The target is a helix-turn-helix domain protein from Clostridium: MKKGEKLRLLRENKKLTREALGNEINYSPQMIYKIEVGEKEPSLKFLNTVIKYFEVPVSFFIDEVFDELFNDIRSKDLEDIIINKADLEYRGKILSREEREFILDSINKSLELYYKHININK

The starting binder is a 79-residue minibinder: PPELRLTLREANRLLRGFVSAQLEIEDAFAEDSPAGRRMTPEDRAAFEAAMREARIRFLEFLLEHLSDDDEEEEEEEAQ

The site is mostly helical. Target Leu44, Val58, Ile62, Phe66, Leu69, Phe70 and Ile73 form a hydrophobic surface, bordered by the charges of Lys45, Asp63, Asp72 and Arg74. The binder covers it with helices 1 and 3.

Each step makes one or more swaps in the working design, the best binder so far. All structures and outcomes here come from computation, and none from experiment.

## Step 1: Two arginines

Would the binder bind better or worse after p.Arg16Lys/p.Arg55Ile/p.Glu74His? Far worse, by prediction, with no reliable placement on the target. Binder Arg16 in helix 1 ordinarily forms a salt bridge with target Asp72, while binder Arg55 in helix 3 lies against target Ile62, Phe66 and Phe70. Shortening either could matter, but the effects cannot be separated.

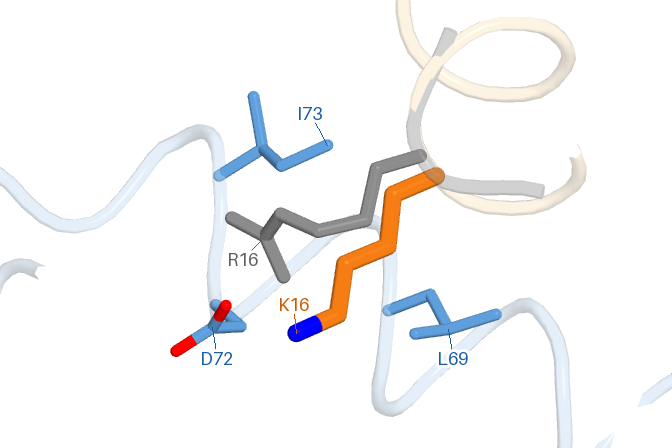
Swap p.Arg16Lys is overlaid on the earlier pose, with the old side chain gray, the new one orange and target Leu69, Asp72 and Ile73 blue. Each close-up shows one of several predicted models, with close polar atoms joined by dashes; the text follows the consensus of the predictions, so the two can differ.

## Step 2: Larger hydrophobic residues

If we introduce p.Val19Ile/p.Leu63Phe/p.Gln79Glu, should we expect an improvement? No, expect a decline. In helix 1, Ile19 keeps valine's contacts with target Phe66, Leu69, Phe70 and Ile73. In helix 3, Phe63 retains target Leu44 and Asn48 and adds Leu47, Ile51 and Val58. Touching more residues need not mean fitting better, and these contacts leave the decline unexplained.

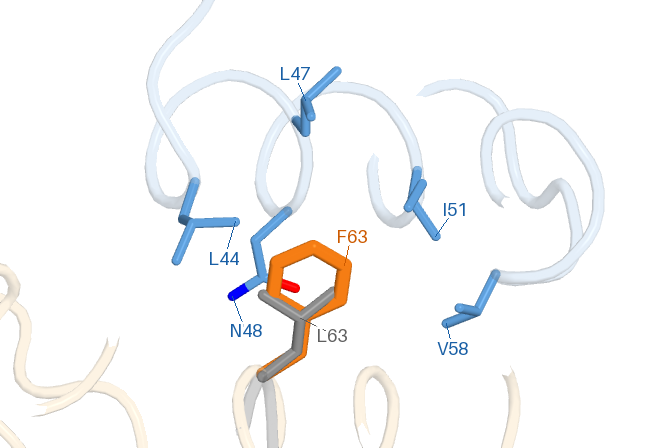
Swap p.Leu63Phe appears with target Leu44, Leu47, Asn48, Ile51 and Val58.

## Step 3: Polar replacements

Is p.Asn12Glu/p.Leu23Asn/p.Glu76Ser expected to keep, gain or lose binding? It is likely to lose binding. Binder Leu23 in helix 1 meets target Phe70, Ile73 and Arg74, whereas asparagine gives up Ile73. The binder shifts and gains contacts elsewhere, which may not repay the cost of putting a polar amide on a greasy patch.

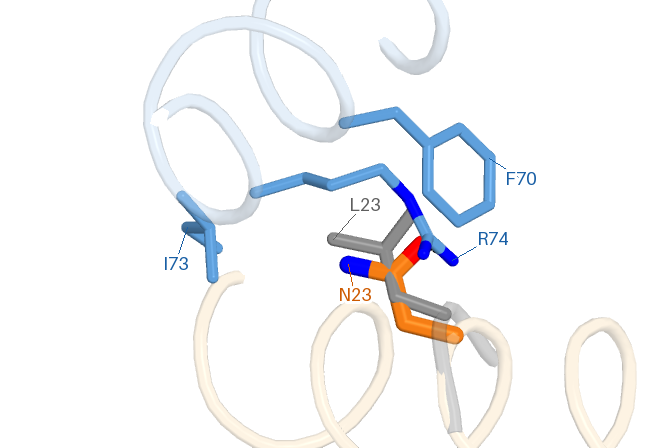
Swap p.Leu23Asn is shown with target Phe70, Ile73 and Arg74.

## Step 4: The charge at 27

Would binding be better or worse after p.Asp27Arg? Far worse, the prediction says, and no dependable complex emerges. Binder Asp27 in helix 1 forms a salt bridge with target Arg74, so arginine presumably turns an attraction into a repulsion.

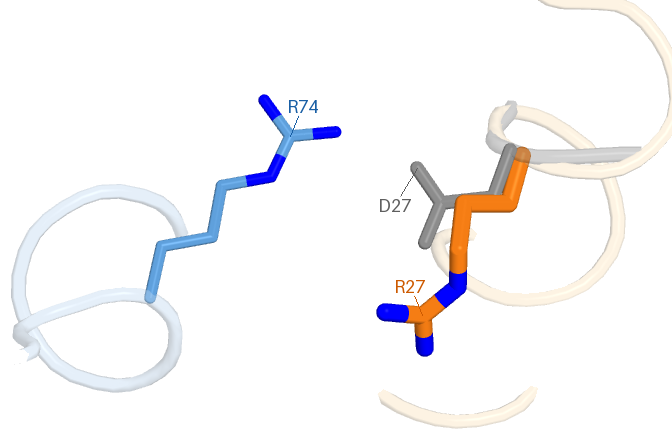
Swap p.Asp27Arg is overlaid on the earlier pose beside target Arg74.

## Step 5: A ring at 66

Should we expect p.Leu66Phe to improve the binder? No, a decline is expected. From the loop after helix 3, Leu66 touches target Leu44 and Lys45, but phenylalanine keeps only Lys45. A flat ring seems to fit here less well than a branched chain.

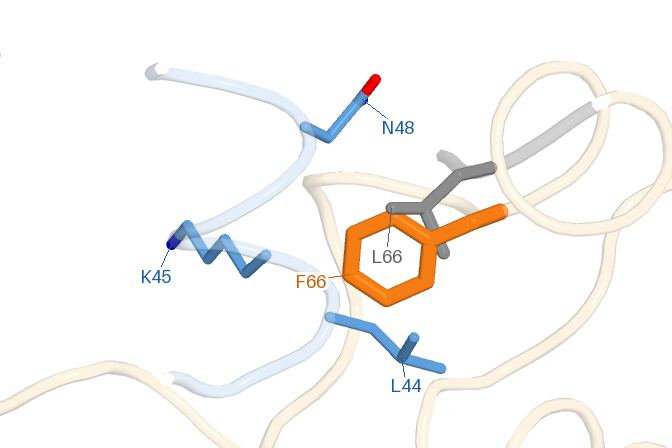
Swap p.Leu66Phe appears with target Leu44, Lys45 and Asn48.

## Step 6: Leucine at 60

Will p.Glu60Leu keep, gain or lose binding? It is likely to lose a great deal. Binder Glu60 in helix 3 rests on target Val58, seemingly a natural partner for leucine, yet the variant finds no convincing bound position. That contact does not explain the result.

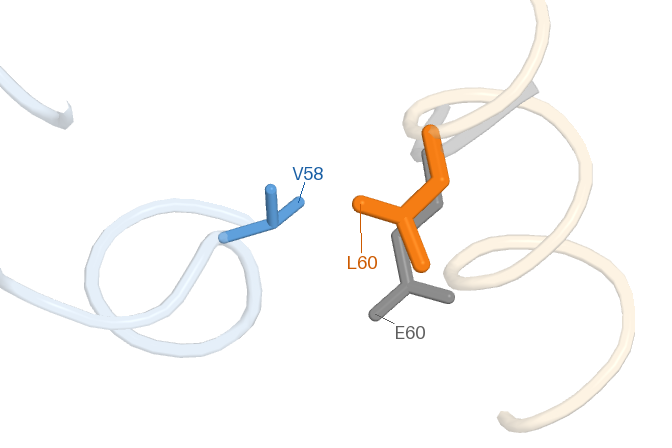
Swap p.Glu60Leu is drawn beside target Val58.

## Step 7: Redistributing bulk

Would the binder do better or worse with p.Val19Met/p.Leu59Ala/p.Glu64Asp? Far worse, as modelled. Binder Leu59 in helix 3 spans target Val58, Ile62 and Phe66, while alanine reaches only Phe66. Binder Met19 also loses target Ile73, and the pose shifts. Hollowing out the interface at 59 is a plausible cause, though it is not tested alone.

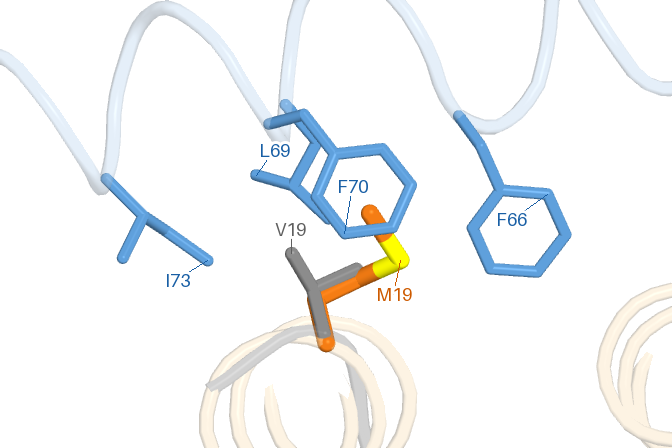
Swap p.Val19Met appears with target Phe66, Leu69, Phe70 and Ile73, the old binder overlaid on the new pose.

## Step 8: Aspartate at 60

If we introduce p.Glu60Asp, should the binder improve? No, expect no meaningful change, so Glu60 stays. The shorter acid still touches target Val58. Set beside step 6, this suggests that charge or polarity matters more here than length.

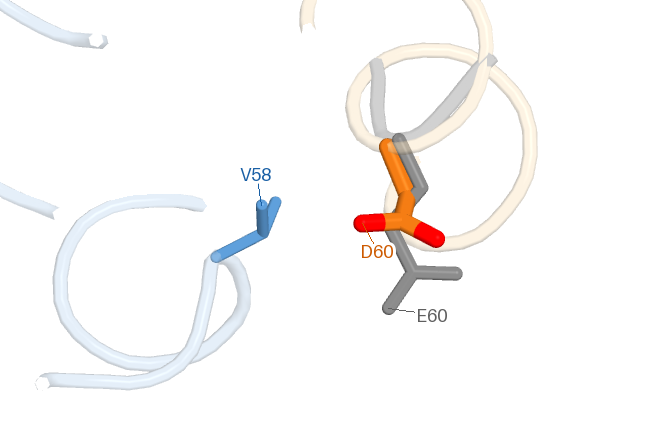
Swap p.Glu60Asp is drawn beside target Val58.

## Step 9: Helix 1 and the tail

Is p.Ala11Pro/p.Phe18Leu/p.Gln79Ala expected to keep, gain or lose binding? A heavy loss is likely, with no trustworthy pose. In the working design, Ala11 grazes target Leu44, Phe18 lies against target Phe66, and Gln79 has no lasting partner. Proline may disrupt helix 1, and leucine removes an aromatic pairing, so either could contribute.

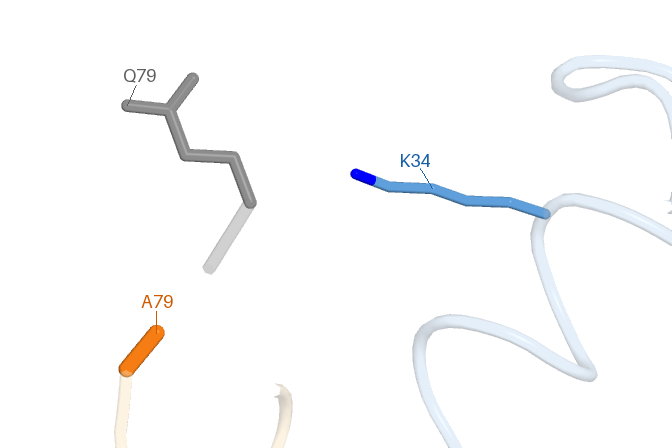
Swap p.Gln79Ala is overlaid on the earlier pose with target Lys34.

## Step 10: Across the binding face

Would binding be better or worse after p.Val19Asn/p.Glu60Leu/p.Leu66Tyr? The prediction is far worse, and the binder cannot be placed reliably. Binder Asn19 would bring an amide into valine's hydrophobic surroundings, and Tyr66 a ring toward target Leu44 and Lys45. But p.Glu60Leu is very damaging alone, so we learn little about its companions.

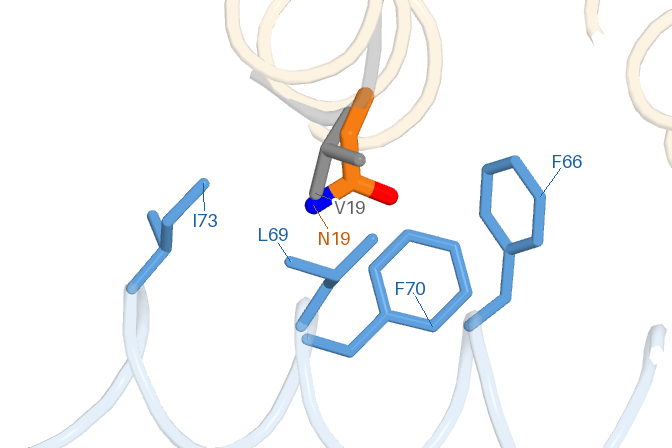
Swap p.Val19Asn is overlaid on the earlier pose among target Phe66, Leu69, Phe70 and Ile73.

## Step 11: Proline and phenylalanine

Should we expect an improvement from p.Leu23Pro/p.Leu63Phe/p.Glu74Leu? No, expect a decline. Binder Pro23 loses target Ile73, as asparagine does, and may strain helix 1. Binder Phe63 adds target Ile51 and Val58, and a backbone hydrogen bond appears between binder Asp68 and target Lys45. Both variants carrying Phe63 decline, but neither isolates it.

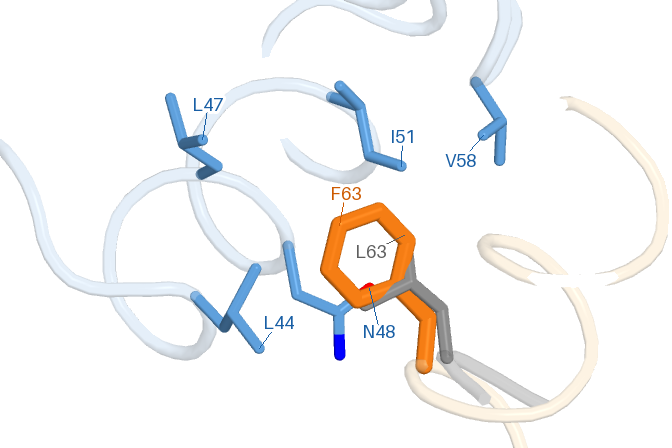
Swap p.Leu63Phe is shown among target Leu44, Leu47, Asn48, Ile51 and Val58.

## Step 12: A ring at the terminus

Will p.Gln79Phe keep, gain or lose binding? It is likely to keep it, and the working design stands. Binder Gln79 has no settled contact, whereas phenylalanine reaches target Leu44 and Leu69. Perhaps pinning down a mobile tail costs about as much as the packing returns.

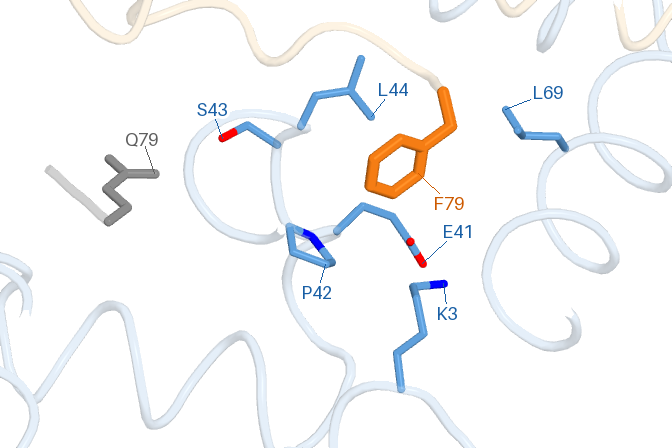
Swap p.Gln79Phe appears with target residues including Leu44 and Leu69, the old binder overlaid on the new pose.

## Step 13: Helices 1 and 3

Would the binder bind better or worse after p.Ala11His/p.Asp27Gly/p.Ile56Thr? Far worse, by prediction, with no credible bound arrangement. Glycine cannot make the salt bridge to target Arg74, histidine adds bulk near target Leu44, and threonine brings a hydroxyl where binder Ile56 meets target Ser59 and Ile62. Any of these could be responsible.

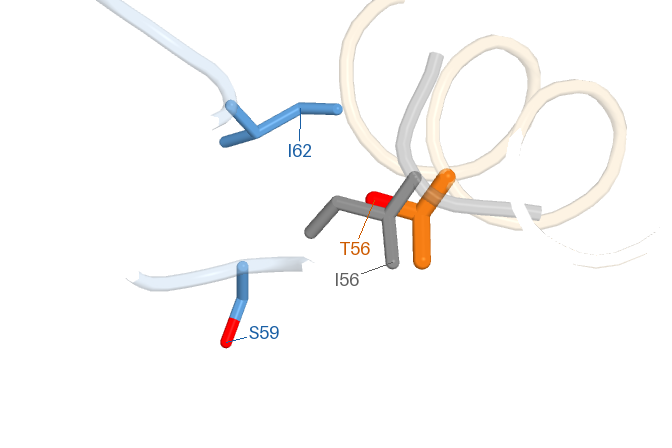
Swap p.Ile56Thr is overlaid on the earlier pose beside target Ser59 and Ile62.

## Step 14: Leucine at 26

If we introduce p.Glu26Leu, should we expect the binder to improve? Yes, improvement is expected, and this becomes the working design. Binder Glu26 in helix 1 only brushes target Arg74, while leucine settles against target Phe70. The swap appears to trade an underused charge for wider hydrophobic cover.

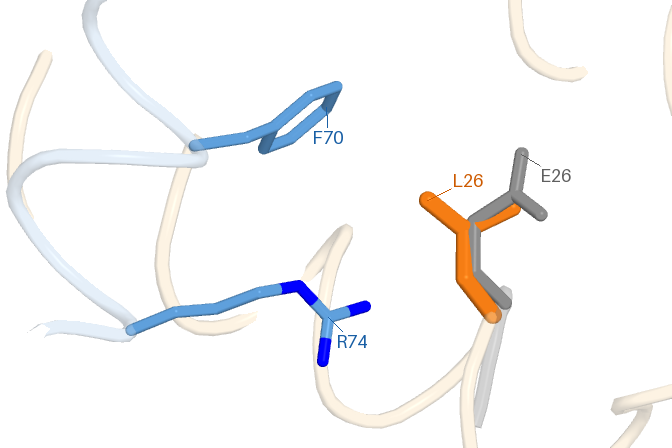
Swap p.Glu26Leu is shown with target Phe70 and Arg74.

## Step 15: Shorter side chains

Is p.Val19Ala/p.Glu71Asp/p.Glu74Asp expected to keep, gain or lose binding? It is likely to gain, and all three swaps carry forward. Binder Ala19 gives up target Ile73 but keeps Phe66, Leu69 and Phe70, while binder Leu59 picks up target Val65. In a binder loop, Asp71 keeps glutamate's contact with target Lys45 and adds a salt bridge to it. Binder position 74 has no steady partner either way. The new bridge, an easier fit at 19, or both may account for the gain.

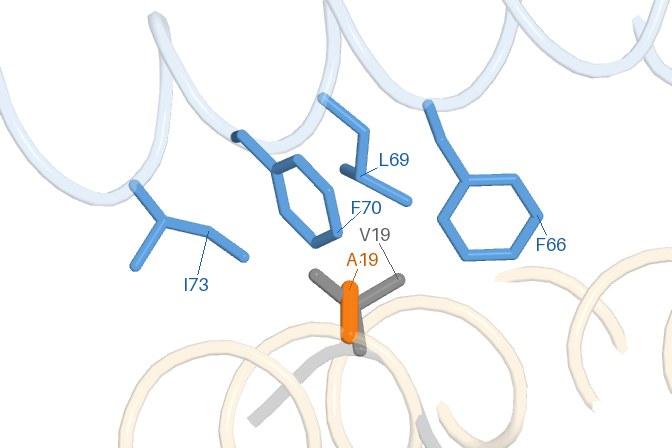
Swap p.Val19Ala appears with target Phe66, Leu69, Phe70 and Ile73.

## Step 16: A charge at the terminus

Would binding be better or worse after p.Gln79Arg? Neither, it is predicted to be similar, and glutamine stays. In the current working design, Gln79 hydrogen-bonds to the backbone of target Gly22 and Tyr27, whereas arginine merely skims target Asn26. Those bonds seem to contribute little.

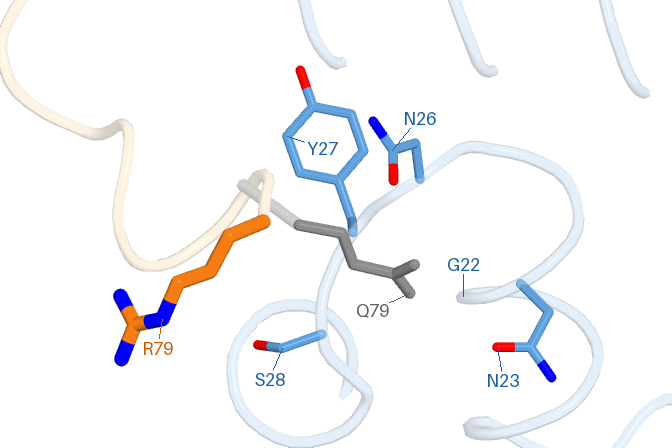
Swap p.Gln79Arg is drawn with target Gly22, Asn23, Asn26, Tyr27 and Ser28.

## Step 17: Histidine and two acids

Should we expect p.Asn12His/p.Ala19Glu/p.Ala78Asp to improve the binder? No, expect a steep decline, with no reliable pose. Binder Asn12 and Ala78 scarcely reach the target, but Ala19 sits among target Phe66, Leu69 and Phe70. Burying a larger, charged group there is the likeliest cause, though it is not isolated.

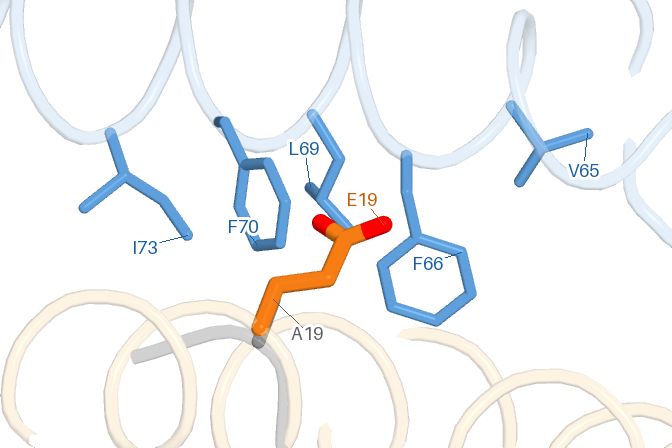
Swap p.Ala19Glu is overlaid on the earlier pose among target Val65, Phe66, Leu69, Phe70 and Ile73.

## Step 18: Glutamate at 74

Will p.Asp74Glu keep, gain or lose binding? It is likely to keep it, so Asp74 stays. This helix 4 residue goes from having no lasting contact to grazing target Tyr27, Ser43 and Lys45. Since reversing the swap changes little, the gain in step 15 probably belongs to binder Ala19, Asp71 or both.

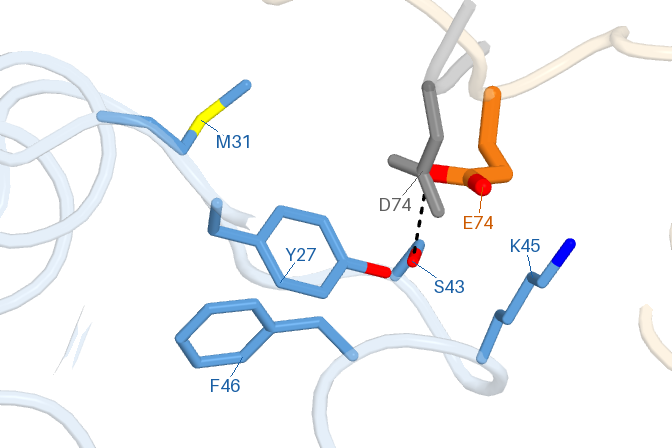
Swap p.Asp74Glu appears with target Tyr27, Met31, Ser43, Lys45 and Phe46.

## What the target wants

The best design comes from step 15 and carries p.Val19Ala/p.Glu26Leu/p.Glu71Asp/p.Glu74Asp. It is predicted to bind far better than the start, with a confidently modelled interface.

Its sequence is: PPELRLTLREANRLLRGFASAQLEILDAFAEDSPAGRRMTPEDRAAFEAAMREARIRFLEFLLEHLSDDDDEEDEEEAQ

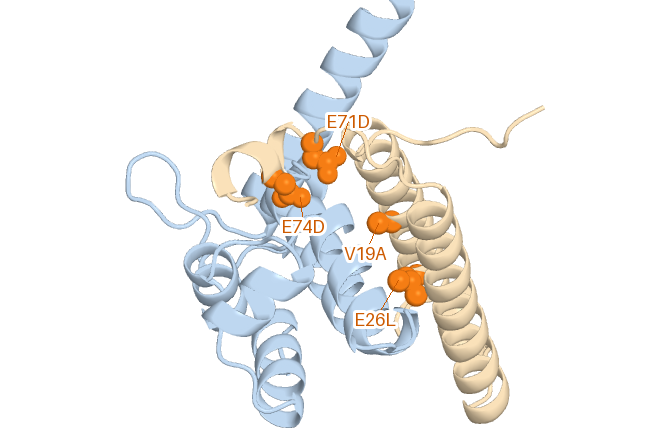
The final complex shows the target in pale blue, the binder in pale orange and the side chains changed from the start as orange spheres.

The predictions favor a hydrophobic face over target Phe66, Leu69, Phe70 and Ile73, supplied by binder Leu15, Phe18, a small nonpolar residue at 19, and Leu23. Extending that face with Leu26 is the one gain traced to a single swap. Binder Arg55, Ile56 and Leu59 cover target Ile62, while binder Leu63 and Leu66 cover target Leu44.

Around the rim, they favor complementary charges: binder Arg16, Asp27, Arg52 and Asp71 pair with target Asp72, Arg74, Asp63 and Lys45, respectively. Either acid serves at binder position 60, and single swaps at 74 and 79 make little difference.

They argue most directly against a positive charge at binder position 27, leucine at 60 and phenylalanine at 66. On the weaker evidence of combined swaps, they also disfavor proline in helix 1, larger or polar residues at 19, phenylalanine at 63, and trimming Leu23 or Leu59.